# Mutating a nanobody against an archaeal cysteine-rich domain protein

The starting design is a 113-residue nanobody (VHH) modelled against a cysteine-rich domain-containing protein from a Candidatus Bathyarchaeota archaeon. All structures and binding changes here come from a computational model that rates predicted interfaces, and none is measured.

Target: MLAEDVGFEKIKDAVKKPLSSLRVAQHTGCHLVRPKKLIEKDDPENPTLLKELIKLTGAKPLDYMDEAECCGNPIIGVNESIPFQMAKEKLEHIRAVGAQALITVCPFCHMMYDLNQPRIERAFNEKFNIPVLHYPQLLGLAMGFTPEELLLNELRVKPADLLNEIQRGRE

Starting design: QVQLQESGGGLVQAGGSLRLSCAASGNTSSIHAIGWYRQAPGKEREFVAAINREGRTDYADSVKGRFTISRDNAKNTVYLQMNSLKPEDTAVYYCASNNLSYWGQGTQVTVSS

Modelled complex:
Amino acid sequence: MLAEDVGFEKIKDAVKKPLSSLRVAQHTGCHLVRPKKLIEKDDPENPTLLKELIKLTGAKPLDYMDEAECCGNPIIGVNESIPFQMAKEKLEHIRAVGAQALITVCPFCHMMYDLNQPRIERAFNEKFNIPVLHYPQLLGLAMGFTPEELLLNELRVKPADLLNEIQRGRE
Amino acid sequence: QVQLQESGGGLVQAGGSLRLSCAASGNTSSIHAIGWYRQAPGKEREFVAAINREGRTDYADSVKGRFTISRDNAKNTVYLQMNSLKPEDTAVYYCASNNLSYWGQGTQVTVSS
């Protein structure tokens, strides 16, 4: 009990630059690809742990339709059309709630939504331009690390407007 | 592109009310939600309230129950009704698109004790 609460307290204490203007969507992953630690500690039908971790950064996690739906990445090697359709629908739901970024914990889900976002946009003639961050990158921004230290320049979908807003608060 | 213009700010005594307007013009078809943000002197900018095209609203905990966001699609205008104002609501209020690409210039709200 106390050891897990101490982990949240350490995260809370490390946040020096709360992201109070940010509203983000979250994707914990489906039951097939969720990190083992989240599976053991979270309700698989109503996962809340990532939302609590996001709140520790000062950002507001947003609920959106079909949040628990799988990213489709486990079957992408067999057929891209089904995973791309699933990802398109997820991105549409994230866009509809006005999220400024999508936060992921699973590296496969991150690859689907970031690396493949331009491909999904071309396949469906859509524009999403939704930055997709790993949770540690979001936390690092709230701790005051620079975008370069967090390797945000390596993301396929560049979070320029998000970073401009965050940087304005530090000047 | 899109232009956002706030209006309706001013000086009001604690307990009073103000209504802010955010008028959008230009190619607004790409905007899926509009939000209000505020920044007090010496503090970081914070989220206040947002409304999407379908009328779904969202509020910061600090203003829930006192502030109401609404929209008039015919006028491309979003409103923030601020009731029961407190001195800590004093700030410059900005409206912005959901992707943070388009911001208004800001309108000052000052709540005197």

Numbering is sequential along each chain, without a standard antibody scheme.

The nanobody leans heavily on its framework. F47 makes a backbone-to-backbone hydrogen bond with target S20, Y37 hydrogen-bonds to target Q100, R45 forms a salt bridge with target E165, and W103 rests against that same glutamate. In CDR1, H32 lies against target R95. CDR2 meets the basic target residues R23 and K60, while CDR3 runs from the target's G98 loop to its D161 helix.

Each candidate adds mutations to the reference, the best design so far, and is compared with it.

## CDR2 and CDR3 along the target's loops

The first candidate combines A50Q, N98L and N99Y, and its predicted interface is likely far worse than the reference's. In the reference, A50 in CDR2 grazes target R23, while in CDR3, N98 lies against target G98 and N99 brushes target D161. All three side chains grow, so crowding is possible, but the model finds no reliable pose in which to check.

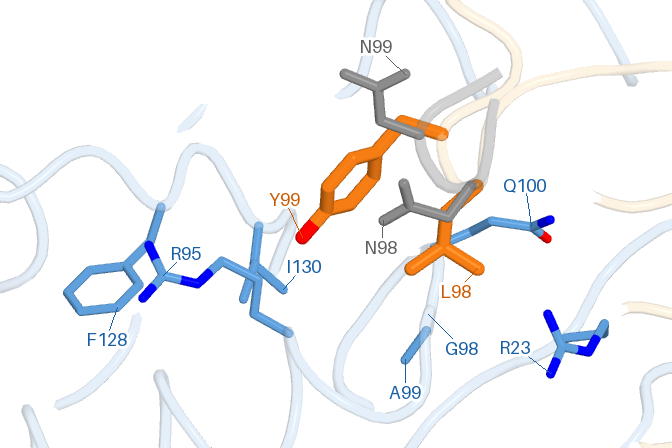
N98L and N99Y overlaid on the reference pose near target G98, Q100 and F128, with old side chains gray, new ones orange and target residues blue. Each close-up shows one of several predicted models, with close polar atoms joined by dashes; the text counts only contacts that most of the models share.

A50L, R56K and L100Y render the binder far less potent in the prediction. Lysine keeps the charge of CDR2's R56 but may not reproduce its hydrogen bond to the backbone of target D63. Tyrosine puts a hydroxyl-bearing ring where CDR3's L100 nestles against target Q100 and E165. The binder's placement becomes uncertain, leaving the cause open.

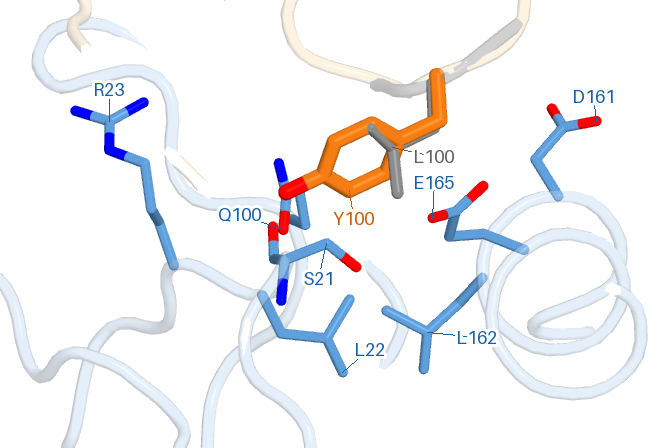
L100Y overlaid on the reference pose near target L22, Q100, L162 and E165.

Modelling Y59R, N98Y and L100G suggests much poorer binding, again without a dependable pose. Y59 in CDR2 hydrogen-bonds to target K60 through its backbone. Arginine could keep that bond, but brings positive charge toward a lysine. In CDR3, the mutations add bulk beside target G98 and remove the leucine's packing altogether.

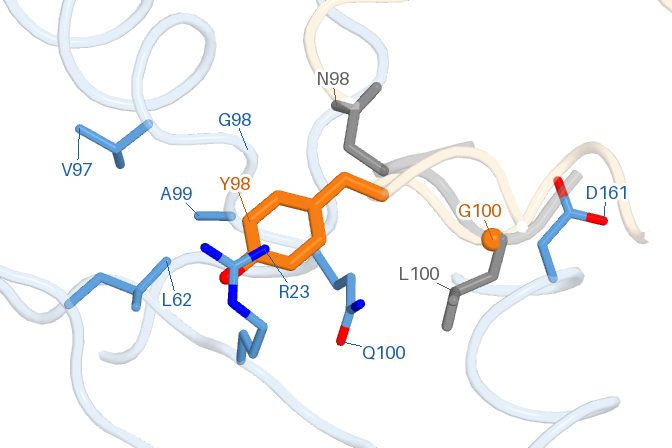
N98Y and L100G overlaid on the reference pose near target G98, Q100 and D161.

## The charged contacts at target R23, K60 and D161

With D58W, N99Y and S101Y, the computed interface is likely far worse. D58 in CDR2 forms salt bridges with target R23 and K60, which tryptophan cannot replace. The two tyrosines add rings near target D161, where S101 supplies a compact hydrogen bond. No convincing complex emerges to show which change matters.

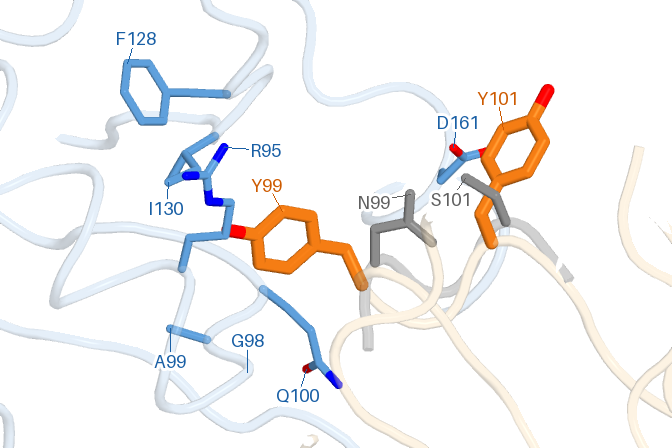
N99Y and S101Y overlaid on the reference pose near target F128, I130 and D161.

D58E, N99L and L100A are predicted to make the binder much less potent. Glutamate keeps the negative charge, though its extra carbon could misalign the salt bridges. Alanine trims the packing against target Q100 and E165, and leucine places a nonpolar group near target D161. With the pose unresolved, these remain possibilities.

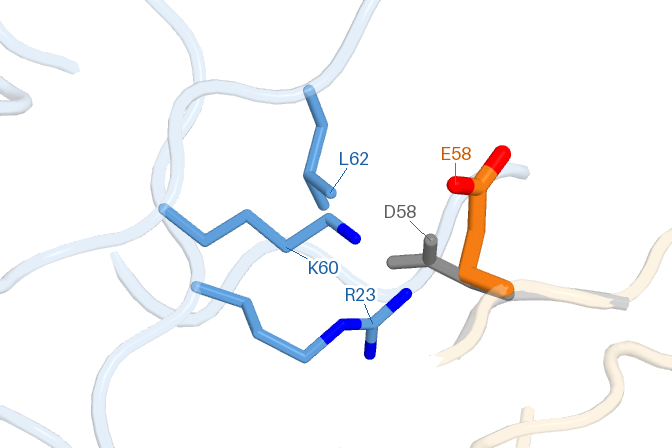
D58E overlaid on the reference pose near target R23, K60 and L62.

For A50P, D58F and S101I, the calculation suggests far poorer binding and cannot settle on an orientation. Phenylalanine removes the acidic partner of target R23 and K60, and isoleucine removes the hydroxyl facing target D161. Proline at binder position 50 may also distort the strand carrying it.

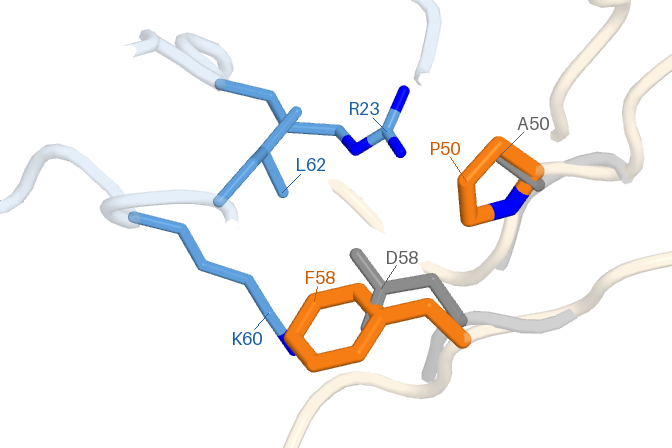
D58F and A50P overlaid on the reference pose near target R23, K60 and L62.

## CDR2 and the span from target G98 to E165

R56I with N98Y gives a predicted interface that is likely far worse than the reference's. Isoleucine cannot make the arginine's side-chain hydrogen bond, and tyrosine may be too large to lie against target G98. Either could matter, since the binder has no trustworthy placement.

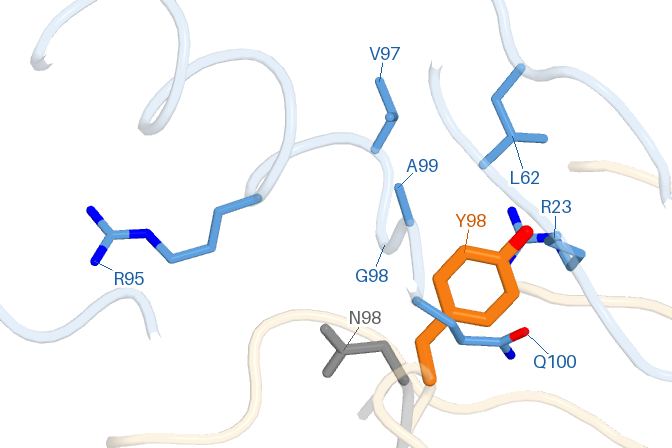
N98Y overlaid on the reference pose near target R23, G98 and Q100.

Y59W and L100G leave the binder far less potent in the model, with no clear pose. Tryptophan retains the backbone that bonds to target K60. Glycine, however, gives up the side chain against target Q100 and E165 and makes CDR3 more flexible. It is a plausible suspect, though never tested alone.

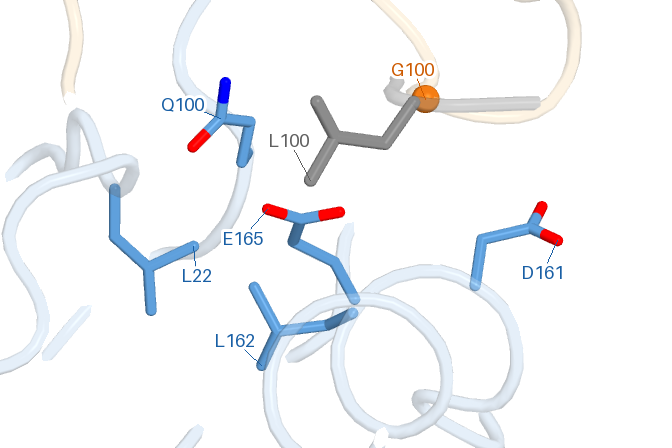
L100G overlaid on the reference pose near target Q100, L162 and E165.

Modelling R56I, N99H and S101K suggests much better binding, and this candidate becomes the reference. I56 loses the hydrogen bond to target D63 and has no lasting contact, while H99 still only skims target D161. K101 lies against D161 in place of the serine's hydrogen bond. A positive side chain should suit that acidic spot, although no salt bridge appears. Framework R45 also gains a backbone-to-backbone hydrogen bond with target S21.

The three mutations share the credit. Since R56I is tolerated here, N98Y becomes the likelier problem in their earlier pairing.

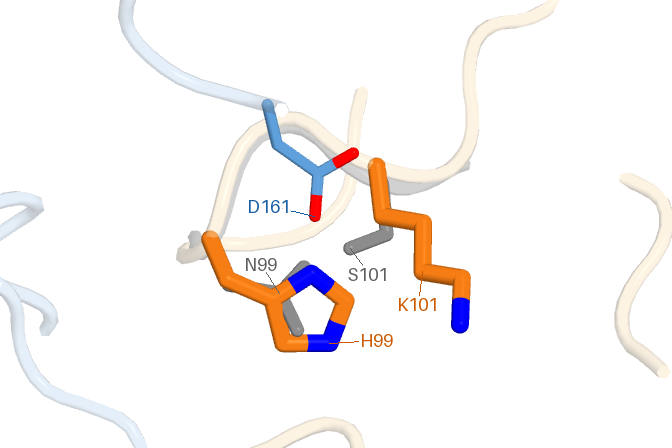
S101K and N99H beside target D161.

With H99N and L100F, the predicted interface is likely better again, so both are carried forward. The restored N99 makes the same faint contact with target D161. F100 keeps the leucine's contacts with target Q100 and E165 and also reaches S21, L22 and L162. The ring appears to fill a partly hydrophobic hollow between target loops and helix. That makes it the more probable source of the gain, though the pair is not separated.

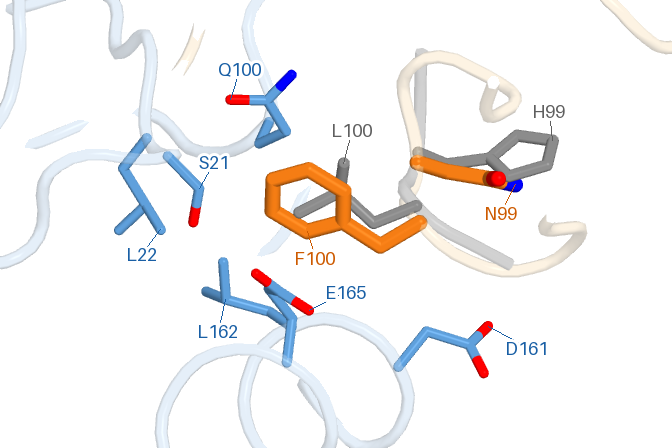
L100F and H99N among target S21, L22, Q100, D161, L162 and E165.

## CDR2 from target K60 to A96

D58L, Y59M and N99V render the binder far less potent in the prediction, and it adopts a different pose. L58 loses the salt bridges to target R23 and K60 and merely grazes Y64, M65 and E67. M59 has no persistent partner, and V99 sits loosely by target E89 instead of D161. The acid at binder position 58 may help fix the original orientation.

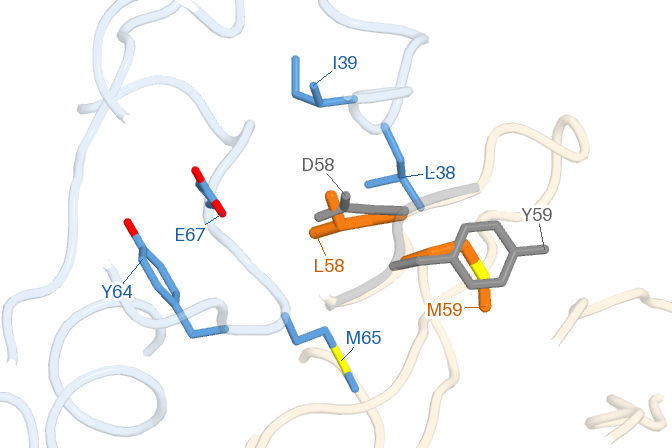
D58L and Y59M near target Y64, M65 and E67, with the old binder overlaid on the new pose.

For N52H, Y59S and N98E, the model suggests poorer binding, and the reference stays. In CDR2, H52 keeps the asparagine's hydrogen bond to the backbone of target A96, adds one to V97's backbone and leans on that valine. S59 still bonds to target K60. E98, like N98 in the current reference, lies on target G98 and bonds through its backbone to Q100. Framework E44 also picks up target P18. These contacts do not explain the decline, so a longer list of contacts need not mean a better design.

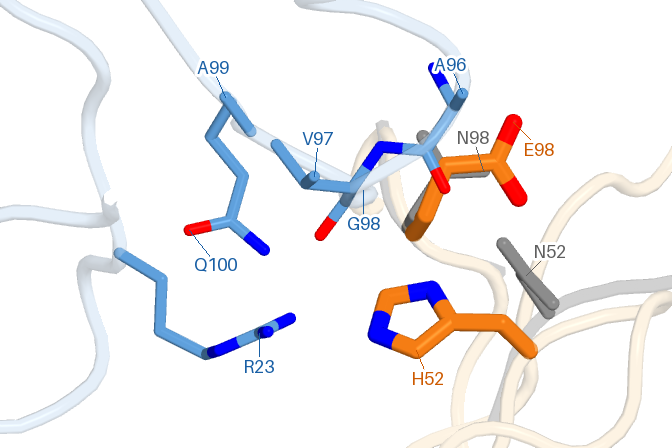
N98E and N52H near target A96, V97, G98 and Q100.

## The CDR3 hollow and the interface rim

Y59E, N98T and F100L give a computed interface that is likely far worse, with no credible pose. Returning to leucine presumably surrenders the ring's reach to target S21, L22 and L162. Leucine supports a pose in earlier designs, however, so branched threonine beside target G98 or glutamate near target K60 may contribute.

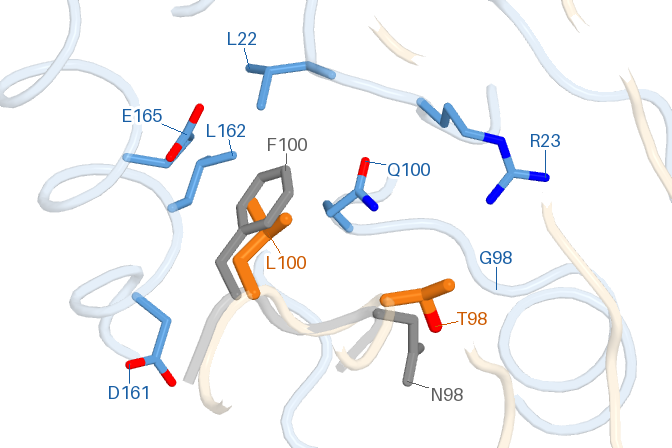
F100L and N98T near target L22, G98, Q100 and L162.

N98Q, F100Y and K101R are predicted to make the binder much less potent. Each looks conservative: a longer amide by target G98, an added hydroxyl near target L22 and L162, and a bulkier positive group at target D161. Yet the model can no longer place the binder with confidence, hinting that CDR3 has little room to spare.

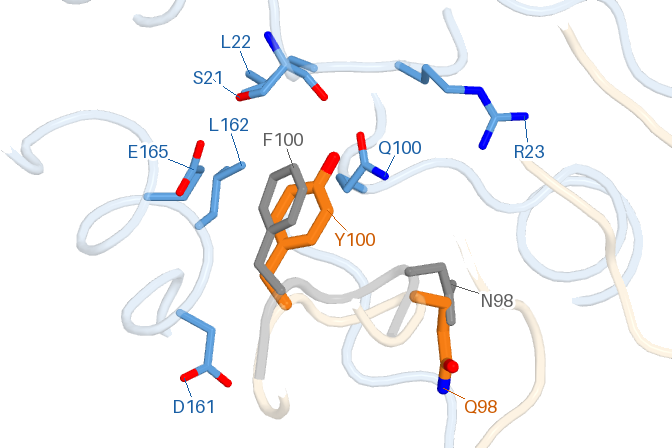
F100Y and N98Q overlaid on the reference pose near target L22, Q100, L162 and E165.

Modelling H32F, Y59D and N99F suggests far poorer binding. Phenylalanines replace polar side chains beside target R95 and D161, and aspartate replaces the ring near target K60. No reliable complex forms, so their effects cannot be told apart.

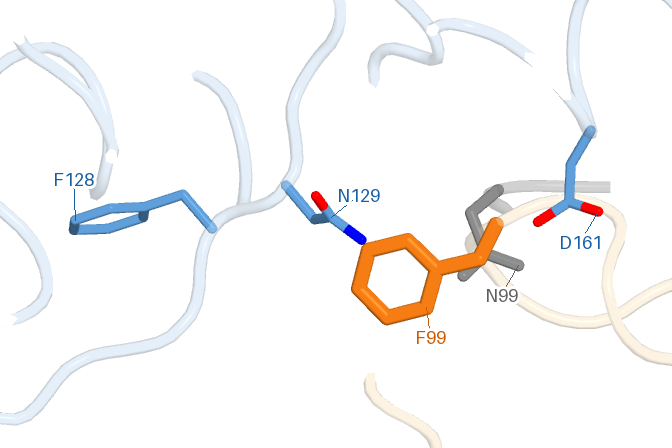
N99F overlaid on the reference pose near target F128, N129 and D161.

With I56E, Y59D and N99S, the predicted interface is likely better than the reference's, and all three are kept. E56, like the isoleucine, has no stable target contact. D59 preserves the backbone hydrogen bond to target K60, S99 remains barely in touch with target D161, and F100 now reaches D161 too.

These small shifts do not clearly explain the gain, though extra negative charge in CDR2 may complement target R23 and K60. The tolerance of Y59D here points to H32F or N99F in the previous candidate.

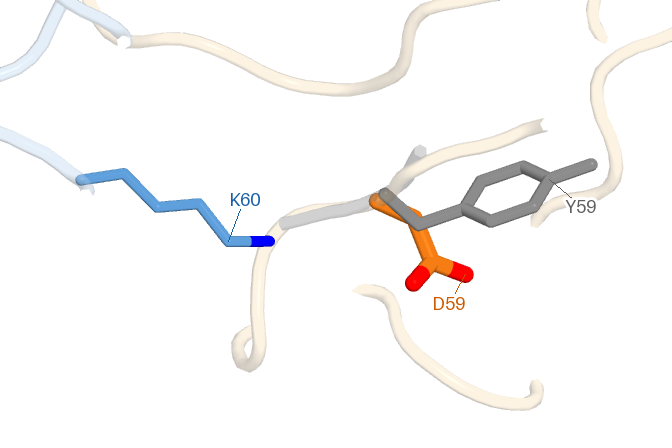
Y59D beside target K60.

## The assembled interface

That last candidate is the best overall. It differs from the start by R56E, Y59D, N99S, L100F and S101K, has a confidently modelled interface, and is predicted to bind far better.

Final design: QVQLQESGGGLVQAGGSLRLSCAASGNTSSIHAIGWYRQAPGKEREFVAAINREGETDDADSVKGRFTISRDNAKNTVYLQMNSLKPEDTAVYYCASNSFKYWGQGTQVTVSS

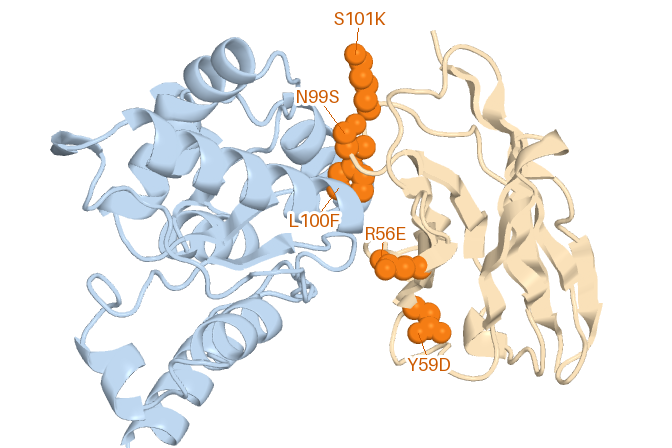
The whole final complex, with the target pale blue, the binder pale orange and side chains that differ from the start as orange spheres.

## What this target wants from a binder

The predictions favor a framework held against the target's S20–S21 loop and E165 helix. Binder F47 and R45 supply backbone hydrogen bonds, R45 pairs with target E165, and Y37, Q39 and W103 add support. These positions are never mutated, so their ideal side chains remain untested.

In CDR3, the predictions favor phenylalanine at 100, filling the hollow around target L22, Q100 and L162, and lysine at 101 beside target D161. They favor keeping asparagine at 98, against target G98, and a polar residue such as serine at 99.

In CDR2, they favor aspartate at 58 for target R23 and K60, alanine at 50 and asparagine at 52. Positions 56 and 59 accept acids, with 59 bonding through its backbone.

The changes to avoid are replacing binder A50, D58 or N98, putting hydrophobic or bulky aromatic groups at 99, and using glycine, alanine or tyrosine at 100. Every candidate with one of these is predicted to bind worse, although each carries other mutations that may share the blame.